Interviewer: The starting design is an antibody Fv against FliS, a flagellar secretion chaperone from Aquificota.

The target is: MTNPYSAYENNYTQIESKEDLLIKTYEEILSLLNIAKFALQENDIKTKAESITKITDAILVLKASLDKESGREIAENLDKLYDFCIEELLKANTLNKEEHIQNVIEVLTPIYEGFKEARKNLNENR

The Fv is: VH: QVQLVQSGAEVKKPGASVKVSCKGSGYTFADVNIHWVRQAPGQRLEWIGEIEADDGYTRYNQKFKGRVTLTVDISASTAYMELSSLRSEDTAVYYCARSLPGLRGIDIWGQGTLVTVSS VL: DVVMTQSPLSLPVTPGEPASISCRSSQSLKYGFFPDYLNWYLQKPGQSPQLLIYGGSNRASGVPDRFSGSGSGTDFTLKISRVEAEDVGVYYCMQNMLISLTFGQGTKVEIK

A model of the two together, with the target as the first chain:
Amino acid sequence: MTNPYSAYENNYTQIESKEDLLIKTYEEILSLLNIAKFALQENDIKTKAESITKITDAILVLKASLDKESGREIAENLDKLYDFCIEELLKANTLNKEEHIQNVIEVLTPIYEGFKEARKNLNENR
Amino acid sequence: QVQLVQSGAEVKKPGASVKVSCKGSGYTFADVNIHWVRQAPGQRLEWIGEIEADDGYTRYNQKFKGRVTLTVDISASTAYMELSSLRSEDTAVYYCARSLPGLRGIDIWGQGTLVTVSS
Amino acid sequence: DVVMTQSPLSLPVTPGEPASISCRSSQSLKYGFFPDYLNWYLQKPGQSPQLLIYGGSNRASGVPDRFSGSGSGTDFTLKISRVEAEDVGVYYCMQNMLISLTFGQGTKVEIK
Repeated sequence: MTNPYSAYENNYTQIESKEDLLIKTYEEILSLLNIAKFALQENDIKTKAESITKITDAILVLKASLDKESGREIAENLDKLYDFCIEELLKANTLNKEEHIQNVIEVLTPIYEGFKEARKNLNENR
Repeated sequence: QVQLVQSGAEVKKPGASVKVSCKGSGYTFADVNIHWVRQAPGQRLEWIGEIEADDGYTRYNQKFKGRVTLTVDISASTAYMELSSLRSEDTAVYYCARSLPGLRGIDIWGQGTLVTVSS
Repeated sequence: DVVMTQSPLSLPVTPGEPASISCRSSQSLKYGFFPDYLNWYLQKPGQSPQLLIYGGSNRASGVPDRFSGSGSGTDFTLKISRVEAEDVGVYYCMQNMLISLTFGQGTKVEIK
């Protein structure tokens, strides 16, 4: 499998920590998505809004960090998927429907699992 | 309630090994990472390493690489740290601690295990 | 390794007065637009460390609002707006940006 981490820029400080920081970012996003989903179920508008704002900011960082030249098709696909996620988060926040949060979870979960597997394979070969 | 409970104090001779256990309760063990941190008398906290409970992926402080092994037993909700080739300088309180997913840092610490290395 | 430097190392305080602890990292703890990878812990006498602040300025669950974190990049501050007797202990900053997590020397806060 092509190294999916090539979809992201190396212009931040530490090359050897890029994989771990990306994994931690996905973990934070997925955790906040579940918090927002439960907040909607409980009619906790404050927690929902705060969580969706944090998720949206994190996805915007991931999108801004893409290197489309080095990452080519993978970076372009991620960019489109992040645009979809941002749109769904707007709908979740304005319509208060958890289905839009669930759509984001379903997009991001397999991407997260793929990055975890790729990190493990890269470090085992070193 | 969330807690980490460590095995009891150990006294070892130089050159021996020690294995400290850390049992988690009150949360889903596989969902978090376990860190190991030590504190020698009068010294700052020193990070030893981290293990992801779900897949066993480890990261080590290079100072300890080659002497430390981190493992988990998911079915027992228990993490282990084994430190070999012990020296008197390894005398310290050893903590396990969990990190929440994402960027939230280390939040819950075990009670600590005193390991004394003396000849 | 990232060196974390705290100041002061000893801080005698009077209850009811503010306290301030500084932490400086040898390199920036900012990665992209994410929160800074700086955390604050309190180790009360005879106890394990407890998390106070994560991500530079976020209070951990159950931490009183008299504790606040600020700063960015390489320079960070923990403030206690009104020190209480139970706030005594050693305060540590810690970075979790790089693989090898590192702690500051500690700042011992004690009642005058």

How does it sit?

Designer: Every structure and binding effect here is predicted, not measured. With each chain numbered sequentially, heavy-chain CDR-H2 forms salt bridges with target D20, K116 and R119, while CDR-H3 meets target K24, E27 and E28. Light-chain CDR-L1 lays aromatic rings on target L21, T25 and V61.

Interviewer: Light-chain N96, in CDR-L3, only grazes target K24. Characterise the effect of N96D on binding.

Designer: Very favourable: predicted binding improves greatly, and this becomes the reference, the best design so far. D96 makes a backbone hydrogen bond with target K24, as does light-chain M97. A negative charge probably suits the lysine's surroundings.

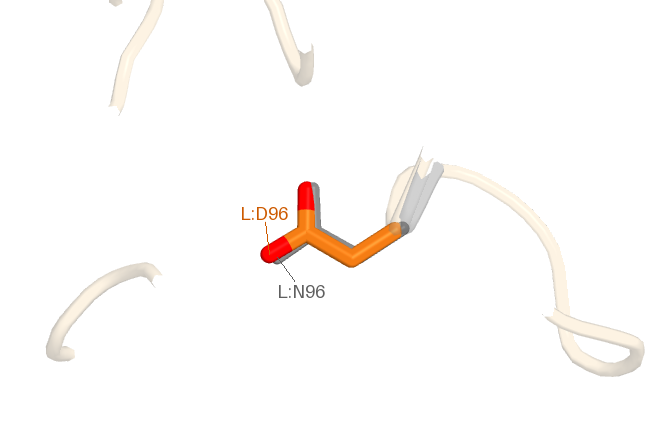
Light-chain N96D is overlaid on the new pose, old side chain gray and new orange, with no target residue near enough to appear in blue. Each close-up shows one of several predicted models, with close polar atoms joined by dashes; some don't hold up in repeat predictions, and the text doesn't count them.

Interviewer: Light-chain M97 now has that backbone bond. Would M97L lose grip?

Designer: No, its predicted grip stays about the same, so the reference stands. Leucine only brushes target E16 and K24, suggesting that the bond is dispensable.

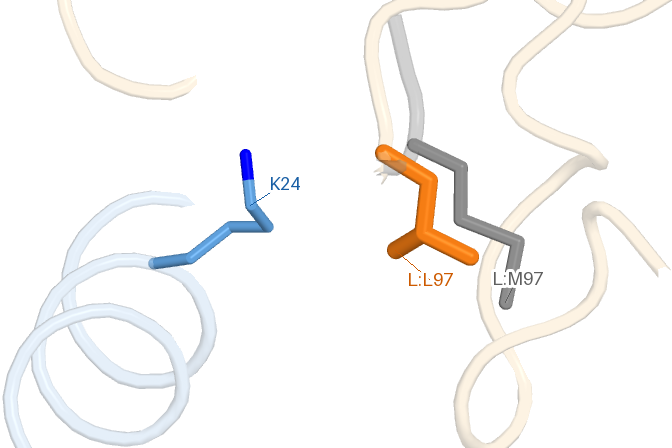
Light-chain M97L is shown with target K24.

Interviewer: Heavy-chain R59 pairs with target D20 but lies near the positive target R119. What does R59Y do to affinity?

Designer: It lowers predicted affinity, and the reference keeps arginine. Tyrosine hydrogen-bonds to both residues, which in this setting may not repay the lost salt bridge.

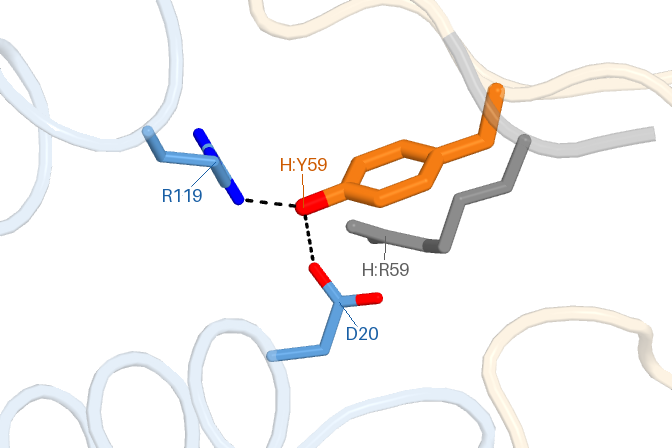
Heavy-chain R59Y is shown with target D20 and R119.

Interviewer: Light-chain F34 rests against target E28, L32 and A58. How would you characterise F34W?

Designer: Neutral: computed binding hardly moves, and it is not kept. Tryptophan retains those contacts and hydrogen-bonds to target T25, but light-chain Y31 loses its own bond to that threonine, perhaps cancelling the gain.

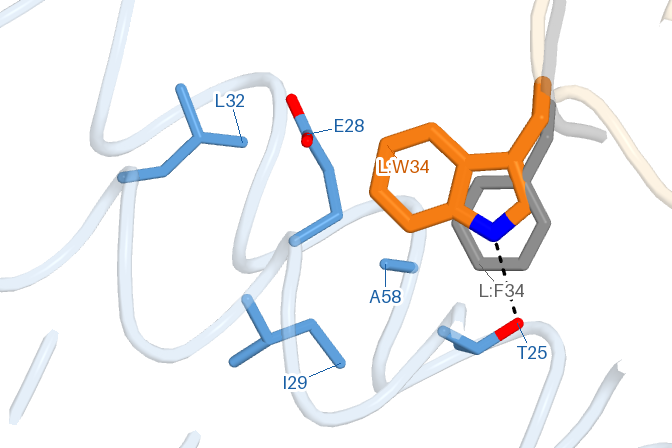
Light-chain F34W is overlaid on the new pose beside target T25, E28, I29, L32 and A58.

Interviewer: Heavy-chain E52 bridges to target K116 and R119, and light-chain I99 meets target E16 through packing and a backbone bond. Would E52D with I99S lose grip?

Designer: Yes, the modelled grip loosens, so both are dropped. The shorter aspartate reaches only target K116, and serine touches target E16 without the bond. Either substitution could be responsible.

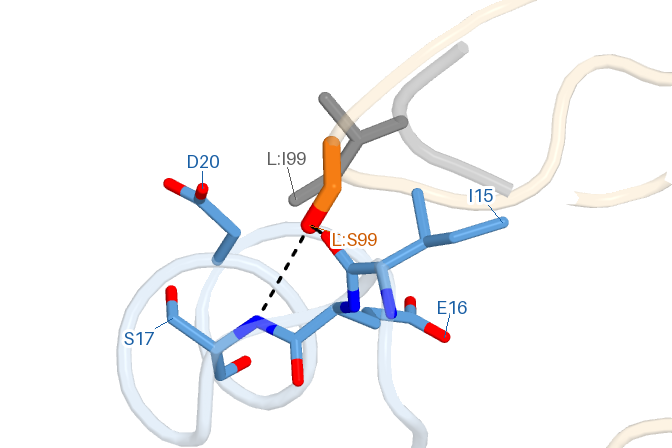
Light-chain I99S is shown with target I15, E16, S17 and D20.

Interviewer: Light-chain S100 and L101 have no lasting contact with the target. Tell me what S100P with L101Y does to affinity.

Designer: The pair raises predicted affinity and enters the reference. Tyrosine hydrogen-bonds to target K24, while proline stays off the target and may stiffen the loop. This trial cannot divide the credit.

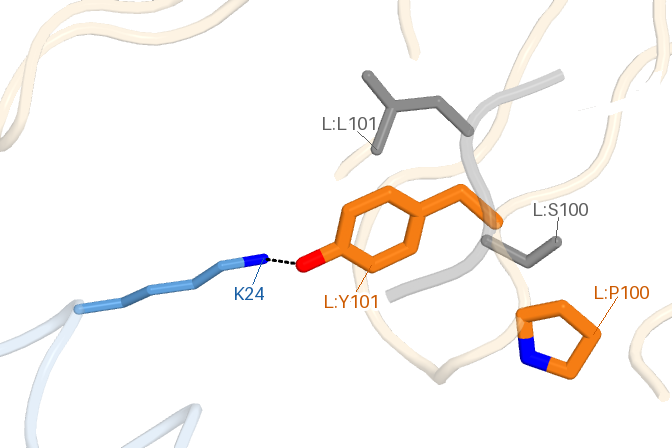
Light-chain S100P and L101Y are shown with target K24.

Interviewer: Light-chain F33 lies against target D57 and V61. What is the effect of F33N?

Designer: Predicted binding is essentially unaltered, and phenylalanine stays. Asparagine gives up target V61 but hydrogen-bonds to target D57, apparently an even trade where polar and nonpolar surfaces meet.

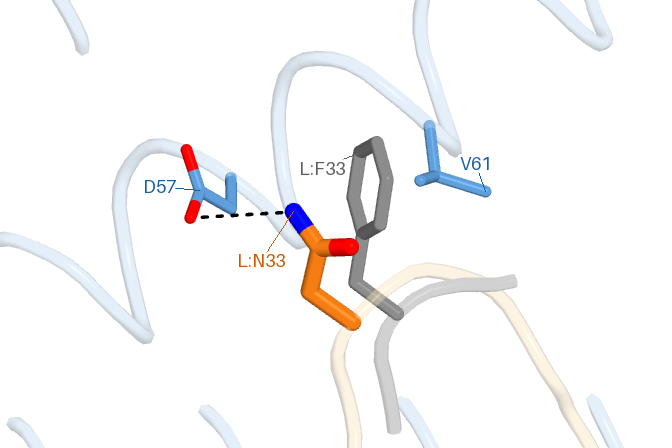
Light-chain F33N is shown with target D57 and V61.

Interviewer: Heavy-chain L103, in CDR-H3, just skims target S31. Would L103I loosen the hold?

Designer: No, the expected hold is much the same, and the reference stands. Isoleucine skims that serine too, so its different branching probably has little to act on.

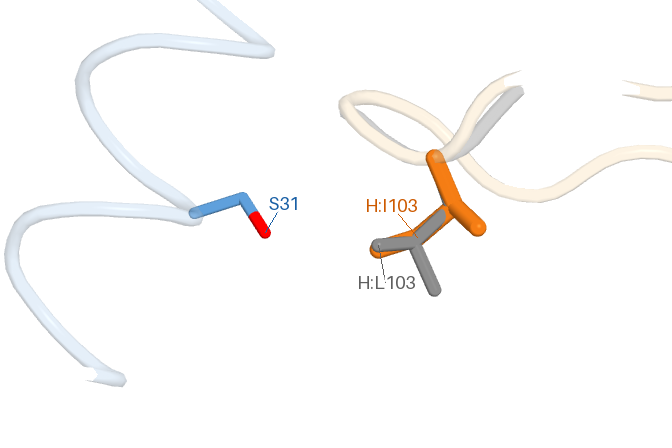
Heavy-chain L103I is shown with target S31.

Interviewer: Heavy-chain G102 lightly touches target E27, E28 and S31. What does G102P do to affinity?

Designer: It lowers computed affinity, so glycine stays. Proline packs against all three, so the local contacts don't explain the loss. Its ring may restrict a backbone that needs glycine's freedom.

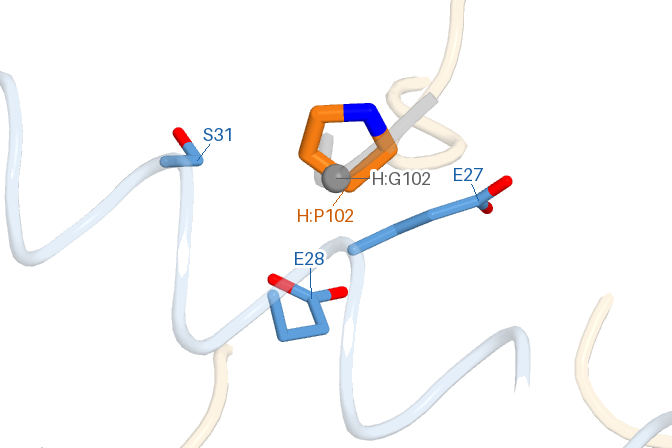
Heavy-chain G102P is shown with target E27, E28 and S31.

Interviewer: Heavy-chain R104 leans on target E28 and forms a salt bridge with it. Characterise R104Y.

Designer: Unfavourable: predicted binding suffers, and arginine is retained. Tyrosine preserves the packing but cannot supply the positive charge that this glutamate seems to favour.

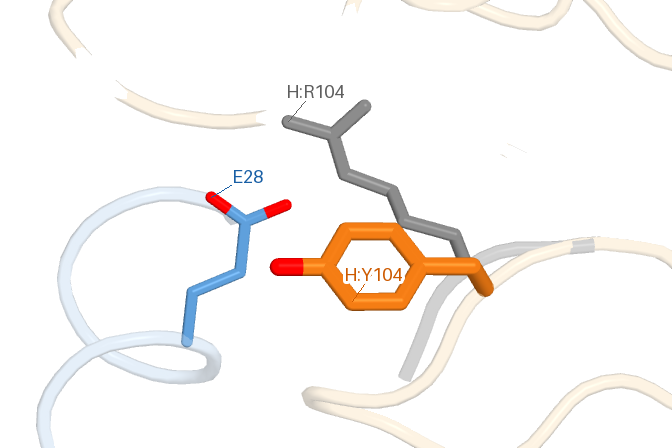
Heavy-chain R104Y is shown with target E28.

Interviewer: Light-chain D96 has its backbone bond with target K24. Would D96Y lose grip?

Designer: Yes, its predicted grip loosens, and aspartate stays. The backbone bond survives, though heavy-chain R104 loses its bridge to target E28. Since aspartate beats both asparagine and tyrosine, its charge probably matters more than the backbone bond.

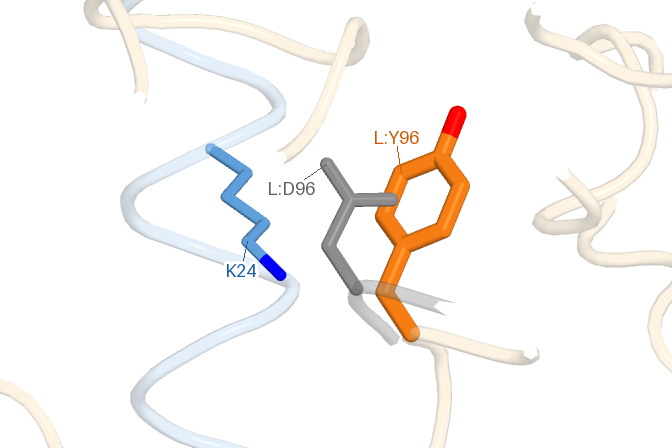
Light-chain D96Y is shown with target K24.

Interviewer: Light-chain I99 now only brushes target Q14 and D20. Tell me what I99Q does to affinity.

Designer: It leaves modelled affinity about unchanged and is not adopted. Glutamine hydrogen-bonds to target D20, perhaps merely replacing bonds to water.

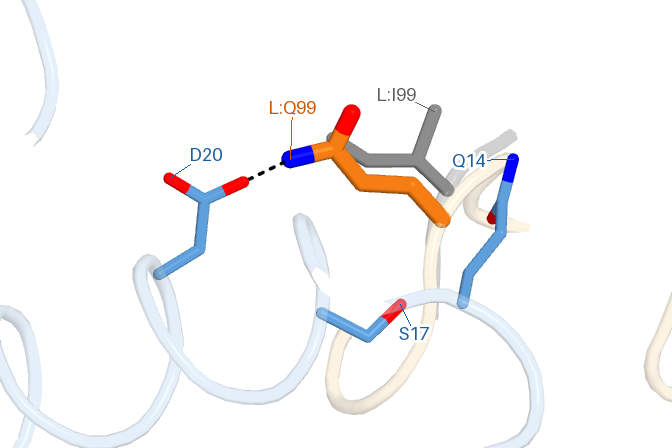
Light-chain I99Q is shown with target Q14, S17 and D20.

Interviewer: Heavy-chain R59 packs and pairs with target D20, and light-chain F33 covers target D57 and V61. Characterise R59P together with F33Y.

Designer: Neutral: predicted binding is similar, and neither is kept. Tyrosine holds phenylalanine's contacts, while proline makes no steady ones. Losing the salt bridge may be offset by less repulsion from target R119, which now pairs with heavy-chain D55, though the two substitutions could mask each other.

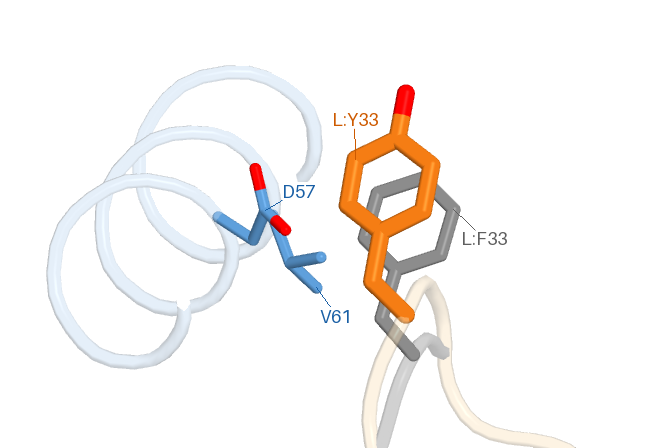
Light-chain F33Y is shown with target D57 and V61.

Interviewer: So heavy-chain R59 still pairs with target D20, close to target R119. Would R59Y lose grip on the present reference?

Designer: No, its predicted grip tightens, making this the new reference. Tyrosine packs against target E16 and D20 and hydrogen-bonds to target R119, which also gains a bridge to heavy-chain D55. Only light-chain S100P and L101Y distinguish this from the earlier R59Y trial, so the benefit appears to depend on that pair.

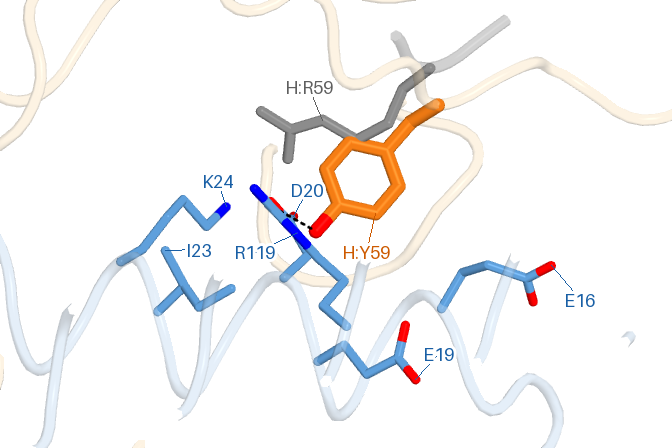
Heavy-chain R59Y is shown with target E16, E19, D20, I23, K24 and R119.

Interviewer: Light-chain M97 now rests on target L21. What does M97W do to affinity?

Designer: It lowers predicted affinity sharply, and methionine stays. Tryptophan lies against target Q14, I15 and K24 instead, the pose shifts, and heavy-chain D55 loses its bridge to target R119. With leucine tolerated earlier, bulk is the likely problem.

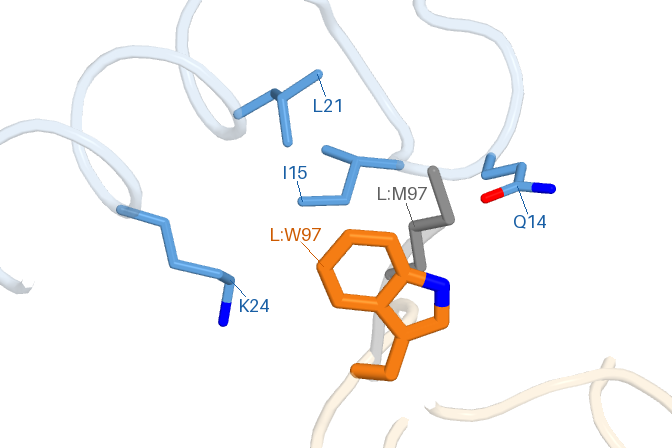
Light-chain M97W is shown with target Q14, I15, L21 and K24.

Interviewer: Heavy-chain Y57 lies along target R119, K120 and N123. Characterise Y57E.

Designer: Strongly unfavourable: predicted binding suffers greatly, so tyrosine stays. No reliable pose emerges, leaving glutamate's contacts unknown. The ring probably provides packing against those long side chains that a negative charge cannot replace.

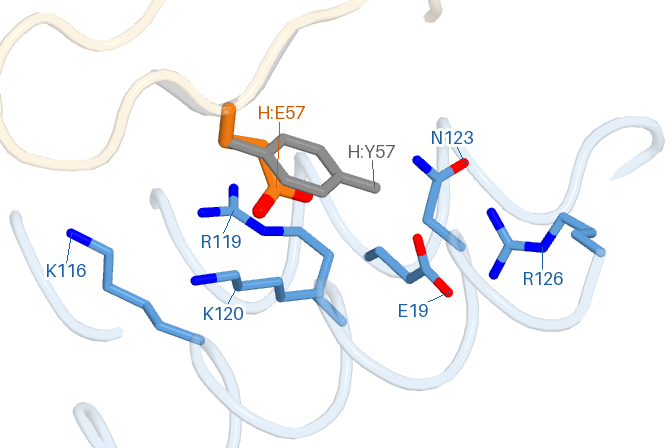
Heavy-chain Y57E is laid onto the earlier design's pose beside target E19, K116, R119, K120, N123 and R126.

Interviewer: Which design comes out best overall?

Designer: The one carrying light-chain N96D, S100P and L101Y with heavy-chain R59Y. Its predicted binding is far better than the start's, and its interface is modelled with confidence.

Its sequence is: VH: QVQLVQSGAEVKKPGASVKVSCKGSGYTFADVNIHWVRQAPGQRLEWIGEIEADDGYTYYNQKFKGRVTLTVDISASTAYMELSSLRSEDTAVYYCARSLPGLRGIDIWGQGTLVTVSS VL: DVVMTQSPLSLPVTPGEPASISCRSSQSLKYGFFPDYLNWYLQKPGQSPQLLIYGGSNRASGVPDRFSGSGSGTDFTLKISRVEAEDVGVYYCMQDMLIPYTFGQGTKVEIK

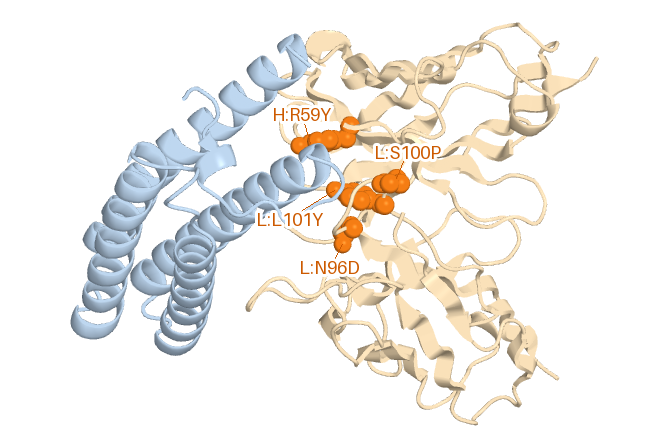
The final complex shows the target in pale blue and the binder in pale orange, with side chains that differ from the start as orange spheres.

Interviewer: What does this target want from a binder?

Designer: The predictions favour matched charges framed by aromatic packing. Around target K24, they favour aspartate at light-chain 96, plus light-chain P100 and Y101 as a pair. Target E28 suits heavy-chain R104, while target K116 and R119 are met by the acidic heavy-chain E52, D54 and D55. Tyrosine is preferred at heavy-chain 57, and at 59 once that light-chain pair is present.

They disfavour a bulky ring at light-chain 96 or 97, proline at heavy-chain 102, tyrosine at heavy-chain 104, glutamate at heavy-chain 57, and shortening heavy-chain 52 and light-chain 99 together. Light-chain 33 and 34 and heavy-chain 103 tolerate the substitutions tried, without predicted gain.